Redesigning an antibody Fv against a Chromobacterium DUF7673 protein

The target is a DUF7673 domain-containing protein from Chromobacterium: MDNHLTKIHQISRFCATAQDKGHPALARLMTHAQRDSGQSQVVASFLLSLYNGSRFKFDLTNFRRLDLEVFTDCLSVLEMDWSPLQEVHTYFKNGGEVFEKLAEDWRIKDYSKETTR

The starting binder is an antibody Fv: VH: QVQLQQSGPRLVRPSQTLSLTCAISGDSISNSRVAWSWIRQSPSRGLEWLGRTYYNVRWLNDYAVSVKSRITVNPDTSRNQFTLQLNSVTPEDTALYYCARSYSELEGGPTGYFDYWGQGTLVTVSS VL: QSALTQPASVSGSPGQSITISCTGTSSDVRYFFDMNWYQQHPDKAPKVLLYESTKRASGVSSRFSGSKSGNTASLTISGLQAEDQADYHCSSLLNIDNLVFGGGTKLTVL

The predicted pose of the binder on its target:
Amino acid sequence: MDNHLTKIHQISRFCATAQDKGHPALARLMTHAQRDSGQSQVVASFLLSLYNGSRFKFDLTNFRRLDLEVFTDCLSVLEMDWSPLQEVHTYFKNGGEVFEKLAEDWRIKDYSKETTR
Amino acid sequence: QVQLQQSGPRLVRPSQTLSLTCAISGDSISNSRVAWSWIRQSPSRGLEWLGRTYYNVRWLNDYAVSVKSRITVNPDTSRNQFTLQLNSVTPEDTALYYCARSYSELEGGPTGYFDYWGQGTLVTVSS
Amino acid sequence: QSALTQPASVSGSPGQSITISCTGTSSDVRYFFDMNWYQQHPDKAPKVLLYESTKRASGVSSRFSGSKSGNTASLTISGLQAEDQADYHCSSLLNIDNLVFGGGTKLTVL
């Protein structure tokens, strides 16, 4: 009883902290992903893998290419998405369309499609 | 066969914009396997990478942290050339400027080596 | 003040082997893919010798070899010749926006 209740409180505090850090981090990362830089390409791939991991893959070693601040924002979003209140795209107005456009703009490989040219 | 030919003013006043051009022959600026960089050399700082432009799905730019707020590197596909613009120059920007080609990886910035270099342009920033 | 430290100068006699070191001073360069080496004669642009720490660029003599261990890369020139007298620069990509060169090493052939 007490051990179970302690674990619930630990998870609740973790999720609250993760939400507070992760929501602003997610917004900064989406803004970054709209830029025309090599790091923006990595950030876009990361966000899309959270949006739909079966369609969009992310190579974890690409984290090594990011500035420290951008990398820590990715970590904050991962903490928020571990036990999410909502899907990452639902934090944005018309988020499904926003993330699908991101995939189109960067031509990220979509593993749900068999045909390539 | 690949040759990089530099042009631009050799004297720039403080607070003005330094502008240089690199014309490419023997390759296309739109070659998606390479990136096009500006590098400078001075006695006090040695070789210093400034930034690059390259085509990977779209035109991308990466800039060194030290100059990121002042630099622009632009491709010109119609003339097969690229430019450096460095704003708000000071005497510390006096250096020998090179353009150079390097390889680009598919998922981000290039990690290869600079295989072709321009002839160099000594730019003096002085009043 | 570079993240890569090289000796300011080295010297050798014709026929000898010499080694120039390049050591990371701030970050562990093991996380970045490549240590590259460039040769620069007076009044000329640098010319690539080695890439990916050990691979020779096209047209580069087998007298030039490279190695990397931990945060230190080494360029070795065997059978030293007068035309090897030049400046030598190492470089590495620390992240996408942080490509760095070492301070350079002047090689004198006596």

The site spans target Asp36 to Val42, Arg64 to Leu68, and Asp105 to Arg107. At the start, CDR-H2 lies against target Asp36, Gln41 and Trp106, while CDR-L3 meets target Gln39, Arg65 and Asp67. Binder residues are marked VH or VL, and numbering runs sequentially along each chain.

All structures and binding outcomes here are computed, and none has been measured. Each step makes several replacements in the incumbent, the best design so far.

Does VH Y54N/E105D/L106I bind better or worse than the incumbent? Far worse, by prediction, and no reliable pose emerges. VH Tyr54 only grazes target Gly38, and the other two positions have no steady contact, so the contacts do not explain the drop.

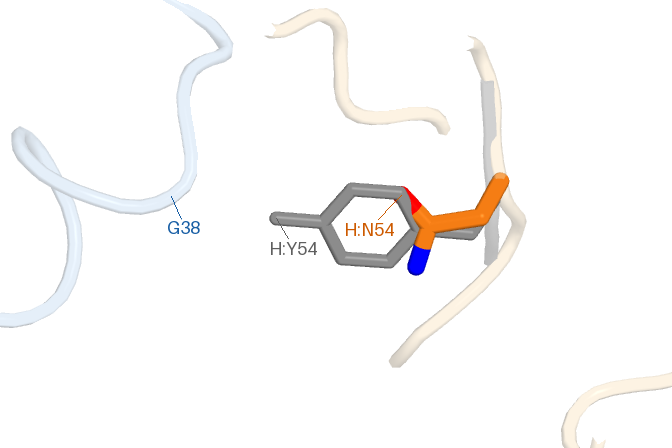
VH Y54N beside target Gly38, with the old side chain gray, the new one orange and the target blue. In every panel, a dashed line is a polar contact in that particular model; the text goes by what most predictions agree on, which may be fewer bonds.

Would VH E107T with VL N95S/D97G strengthen the grip? No, the predicted grip weakens sharply, and the binder's placement becomes uncertain. In the incumbent, VL Asn95 hydrogen-bonds to target Asp67 and VL Asp97 to target Gln39. Glycine has no side chain for the latter bond and may also loosen the loop.

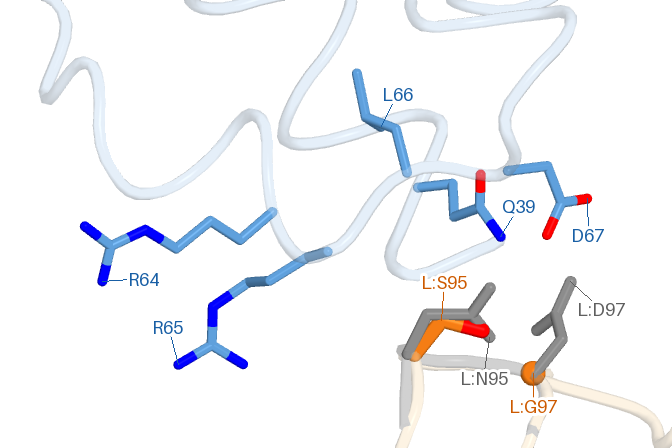
VL N95S/D97G laid onto the earlier pose, near target Gln39, Arg65 and Asp67.

How does VH N56H/R58K/L60A with VL D97R compare? It is predicted to bind much more weakly, with no dependable pose. All four original residues touch the target, so blame is hard to assign. One plausible cost is that alanine cannot fill the space VH Leu60 occupies against target Asp36, Ser37 and Trp106.

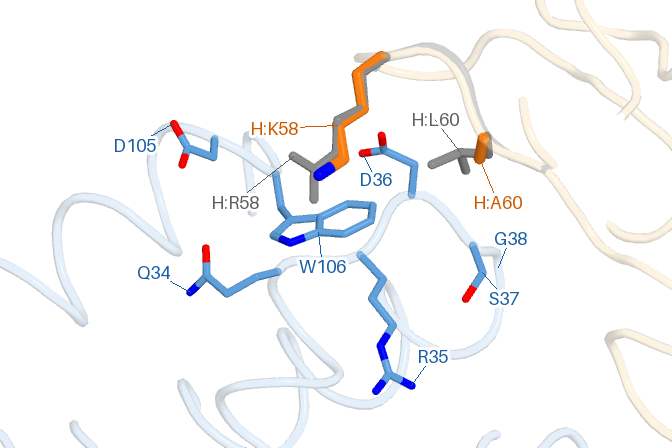
VH R58K/L60A laid onto the earlier pose, near target Asp36, Ser37 and Trp106.

Is VH V57I/L60K/E107Q a downgrade? Yes, a large predicted downgrade that leaves the pose unresolved. VH Val57 rests against target Arg107, while VH Glu107 only brushes the target. Lysine at VH 60 would put a charge where leucine covers target Trp106, which may contribute.

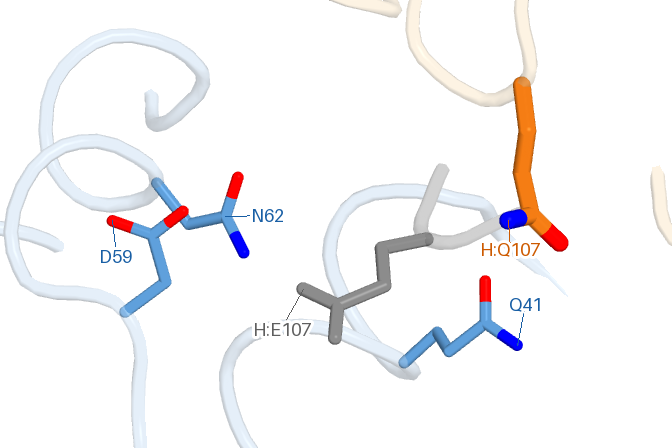
VH E107Q laid onto the earlier pose, near target Gln41, Asp59 and Asn62.

Does VH W59M/E107W with VL F33Q enhance affinity, reduce it or leave it alone? It greatly reduces predicted affinity, and no convincing complex forms. The original residues touch the target lightly at most, so direct contacts offer little explanation. Losing two aromatic side chains might disturb the binder's own loops.

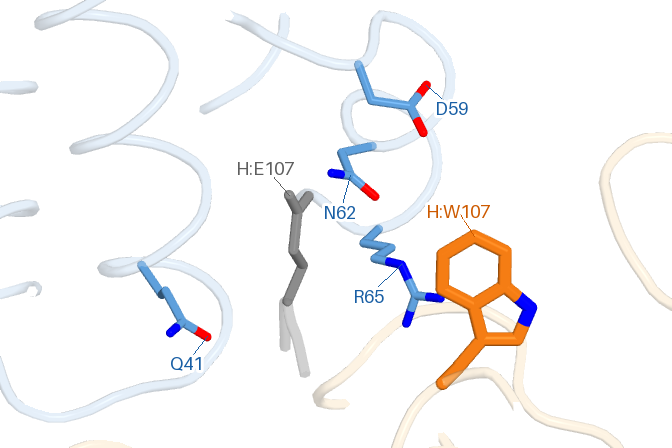
VH E107W laid onto the earlier pose, near target Asn62 and Arg65.

Is it true that VH R33K/V34A/V57T would outperform the incumbent? False, the two are predicted to roughly tie, and the incumbent stays. VH 33 and 34 remain without steady contacts. VH Thr57 trades valine's packing for hydrogen bonds, to target Gln41 and, through backbone, to target Arg107, and VH Asn56 adds a backbone bond with target Gln41. However, VH Arg58 loses its bonds to target Arg35 and Asp36, and VH Leu60 slips off that aspartate. Gains and losses appear to cancel.

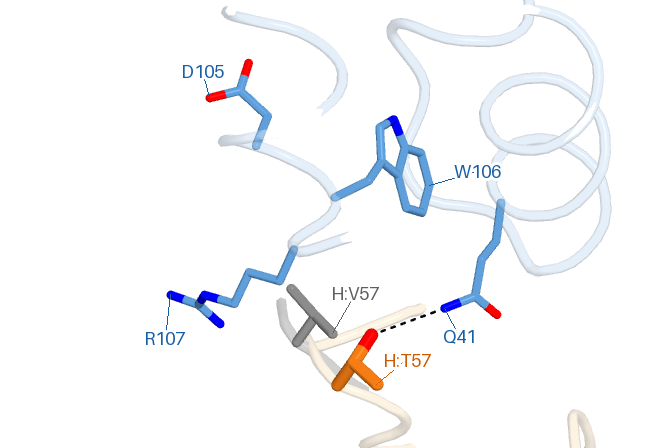
VH V57T with target Gln41, Trp106 and Arg107.

Does binding improve or drop with VH N56Y/N61V/G109A? Predicted binding drops steeply, without a trustworthy pose. VH Asn56 hydrogen-bonds to target Gln41, and VH Asn61 pairs backbone to backbone with target Asp36. A bulky tyrosine or branched valine could upset that close polar fit, though the alanine may matter too.

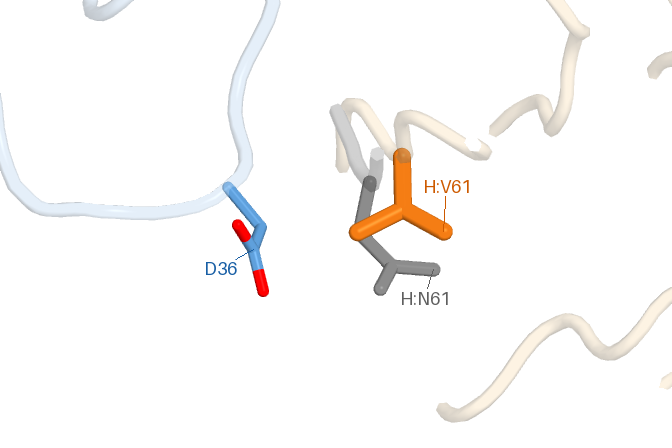
VH N61V beside target Asp36.

Would VH N56T/T111Q with VL D97Y tighten the hold? No, the modelled hold is far weaker and the pose unclear. VH Thr111 has no steady contact, but VH Asn56 and VL Asp97 bond to target Gln41 and Gln39, respectively. Threonine may be too short, and tyrosine too large, to keep those bonds.

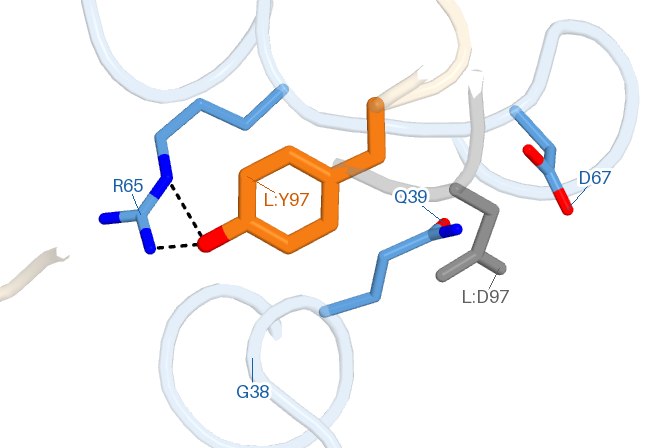
VL D97Y with target Gln39, Arg65 and Asp67.

How well does VH E105W/E107Y/T111G with VL D97R bind? Much more weakly than the incumbent, the prediction says, with no settled placement. Of these residues, only VL Asp97 has a firm contact, its bond to target Gln39. Removing three acids and adding an arginine may also suit the site's own arginines poorly.

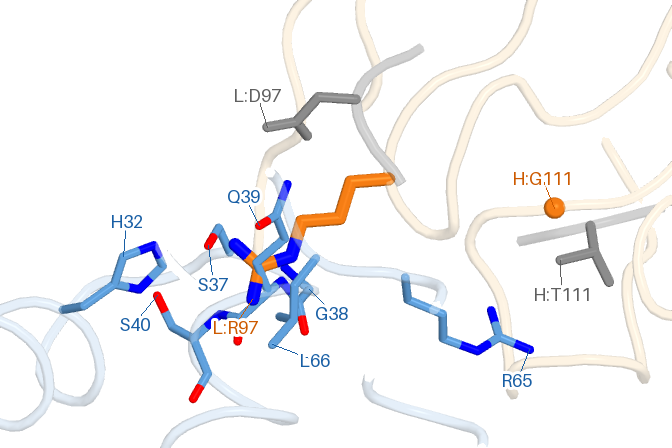
VL D97R and VH T111G laid onto the earlier pose, near target Gln39 and Arg65.

Should VH Y54T with VL I96Y/D97H count as a downgrade? Yes, a severe one by prediction, with no reliable pose. VL Ile96 nestles against target Gly38, Gln39 and Arg65 and shares a backbone hydrogen bond with that arginine. Tyrosine may not fit there, although its effect is not isolated.

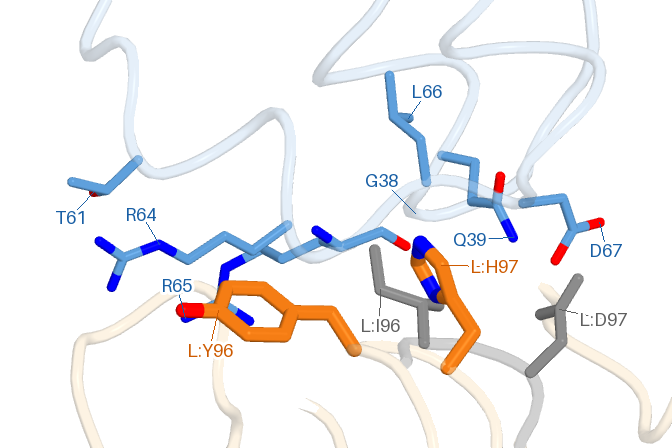
VL I96Y/D97H laid onto the earlier pose, near target Gly38, Gln39 and Arg65.

Is VH Y54L/V57A/L106Y with VL D97S affinity-enhancing, reducing or neutral? It is computed to be strongly affinity-reducing, and the pose is uncertain. Alanine trims the side chain that meets target Arg107, while VH 54 loses a ring and VH 106 gains one. These effects cannot be separated from altering the VL partner of target Gln39.

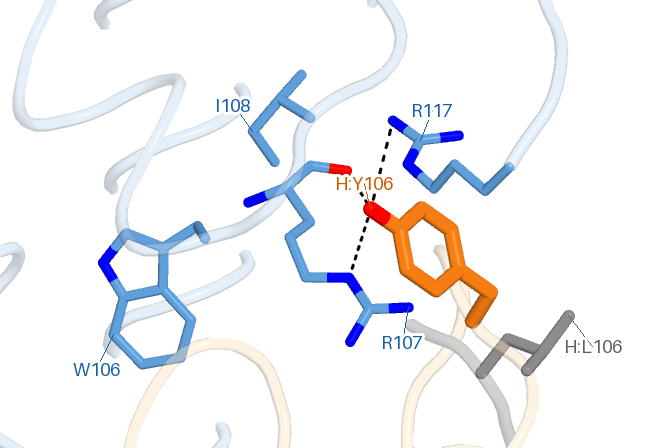
VH L106Y with target Trp106, Arg107 and Ile108.

True or false: VH R58K/T111E with VL N95S would beat the incumbent? True, it is predicted to bind better, and it becomes the incumbent. VH Glu111 forms a salt bridge with target Arg65, where threonine had no steady contact. VH Lys58 gives up arginine's bond to the target Arg35 backbone but keeps the salt bridge to target Asp36 and the packing against target Trp106.

VL Ser95 still bonds to target Asp67 and now leans on target Leu66 instead of Arg65, while VH Tyr54 gains a hydrogen bond to the target Gly38 backbone. The new charge pair is an appealing explanation, but the three replacements share the credit.

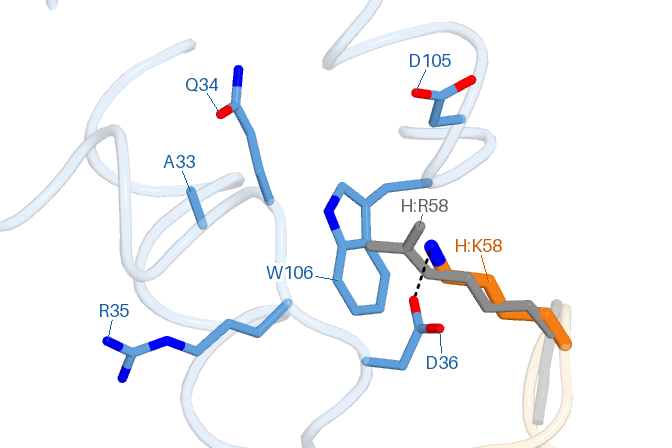
VH R58K with target Arg35, Asp36 and Trp106.

Is VH Y54M with VL L94I/S95V/D97S better or worse than this incumbent? Far worse in predicted binding, with no dependable pose. Methionine and valine lack the hydroxyls that let VH Tyr54 and VL Ser95 bond to target Gly38 and Asp67, which may account for the loss.

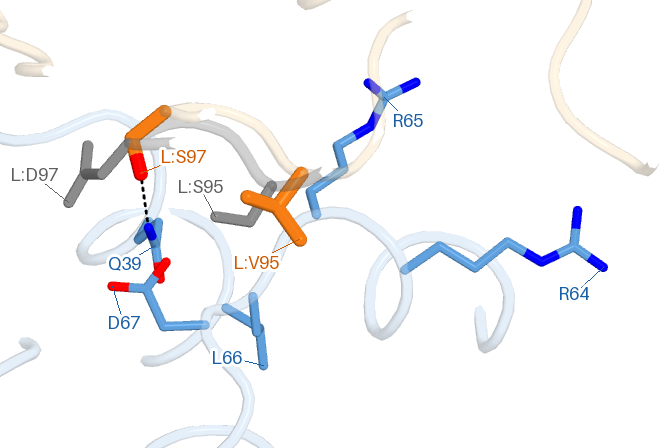
VL S95V/D97S with target Gln39, Leu66 and Asp67.

Would VH I29V/S32T/V34A with VL D97S strengthen the grip? Yes, predicted binding strengthens, and all four replacements carry forward. VL Ser97 keeps the hydrogen bond to target Gln39 while removing a negative charge close to target Asp67, plausibly easing repulsion. Aspartate's packing against target Gln39 goes, as does the VH Tyr54 bond, while VH Lys58 gains packing against target Asp36. The CDR-H1 replacements make no steady contact but could act indirectly.

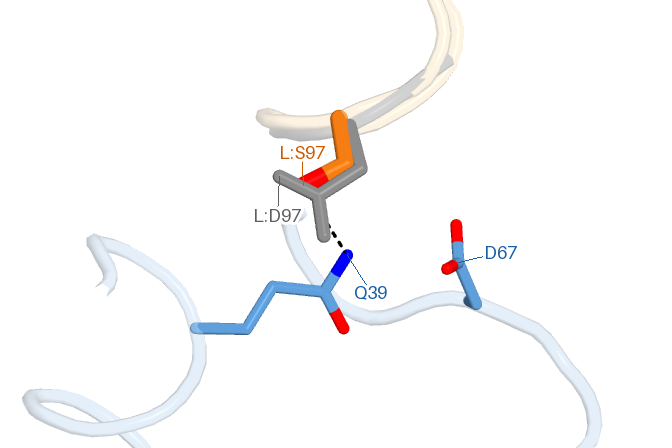
VL D97S with target Gln39 and Asp67.

How does VH S104N with VL L93I/L99N bind by comparison? It is predicted to bind more tightly and takes over as the incumbent. None of these positions touches the target steadily, before or after, so their contacts do not explain the gain. VH Tyr54 recovers its bond to target Gly38, perhaps through a small shift in the loops.

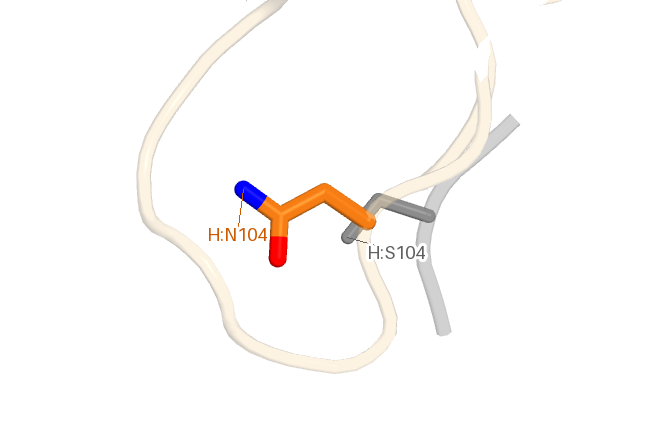
VH S104N, with no target residue close enough to draw.

Is VH T32S/K58R/E111Y with VL S97D a downgrade? Yes, a large predicted one, so the incumbent stays. VH Tyr111 lies against target Arg65 but cannot form the salt bridge, and VL Asp97 again sits near the like charge of target Asp67. VH Arg58 regains its bond to the target Arg35 backbone, and VH 32 still has no steady contact. Poorer charge matching is a likely reason for the drop.

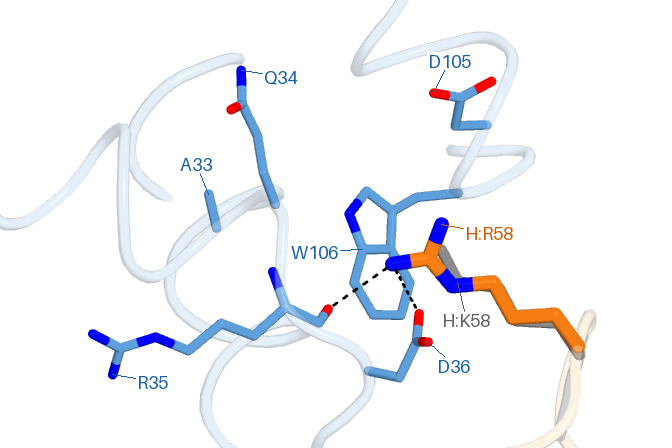
VH K58R with target Arg35, Asp36 and Trp106.

The best design overall carries VH I29V/S32T/V34A/R58K/S104N/T111E and VL L93I/N95S/D97S/L99N. It has a confidently modelled interface and is predicted to bind far better than the start.

Its sequence is: VH: QVQLQQSGPRLVRPSQTLSLTCAISGDSVSNTRAAWSWIRQSPSRGLEWLGRTYYNVKWLNDYAVSVKSRITVNPDTSRNQFTLQLNSVTPEDTALYYCARSYNELEGGPEGYFDYWGQGTLVTVSS VL: QSALTQPASVSGSPGQSITISCTGTSSDVRYFFDMNWYQQHPDKAPKVLLYESTKRASGVSSRFSGSKSGNTASLTISGLQAEDQADYHCSSILSISNNVFGGGTKLTVL

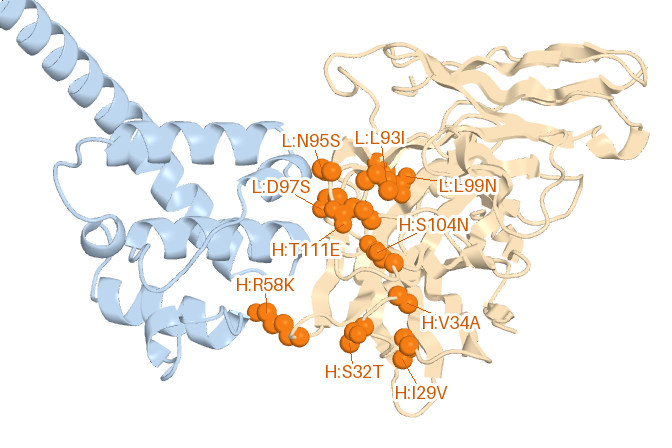
The whole final complex, with the target pale blue, the binder pale orange and side chains that differ from the start as orange spheres.

The predictions favor a binder that matches this site's mixed charges: lysine at VH 58 for target Asp36, glutamate at VH 111 for target Arg65, and small, neutral serines at VL 95 and 97 to bond with target Asp67 and Gln39. They also favor keeping aliphatic packing, with VH Val57 and Leu60 around target Trp106 and VL Ile96 against target Gly38, Gln39 and Arg65. Hydrogen bonds complete the interface, from VH Tyr54 and Asp62 to the target Gly38 backbone, VH Asn56 to target Gln41, and the VH Asn61 backbone to target Asp36.

They argue against an acid or a bulky residue at VL 97, and against replacing VH Tyr54, Asn56, Leu60 or Glu107, or VL Ile96. These warnings come from grouped replacements, so context matters: VH R58K, VL N95S and VL D97S each appear in much weaker predicted binders as well as in the best one. The favored approach is to tune the charges while preserving the packing and hydrogen bonds around them.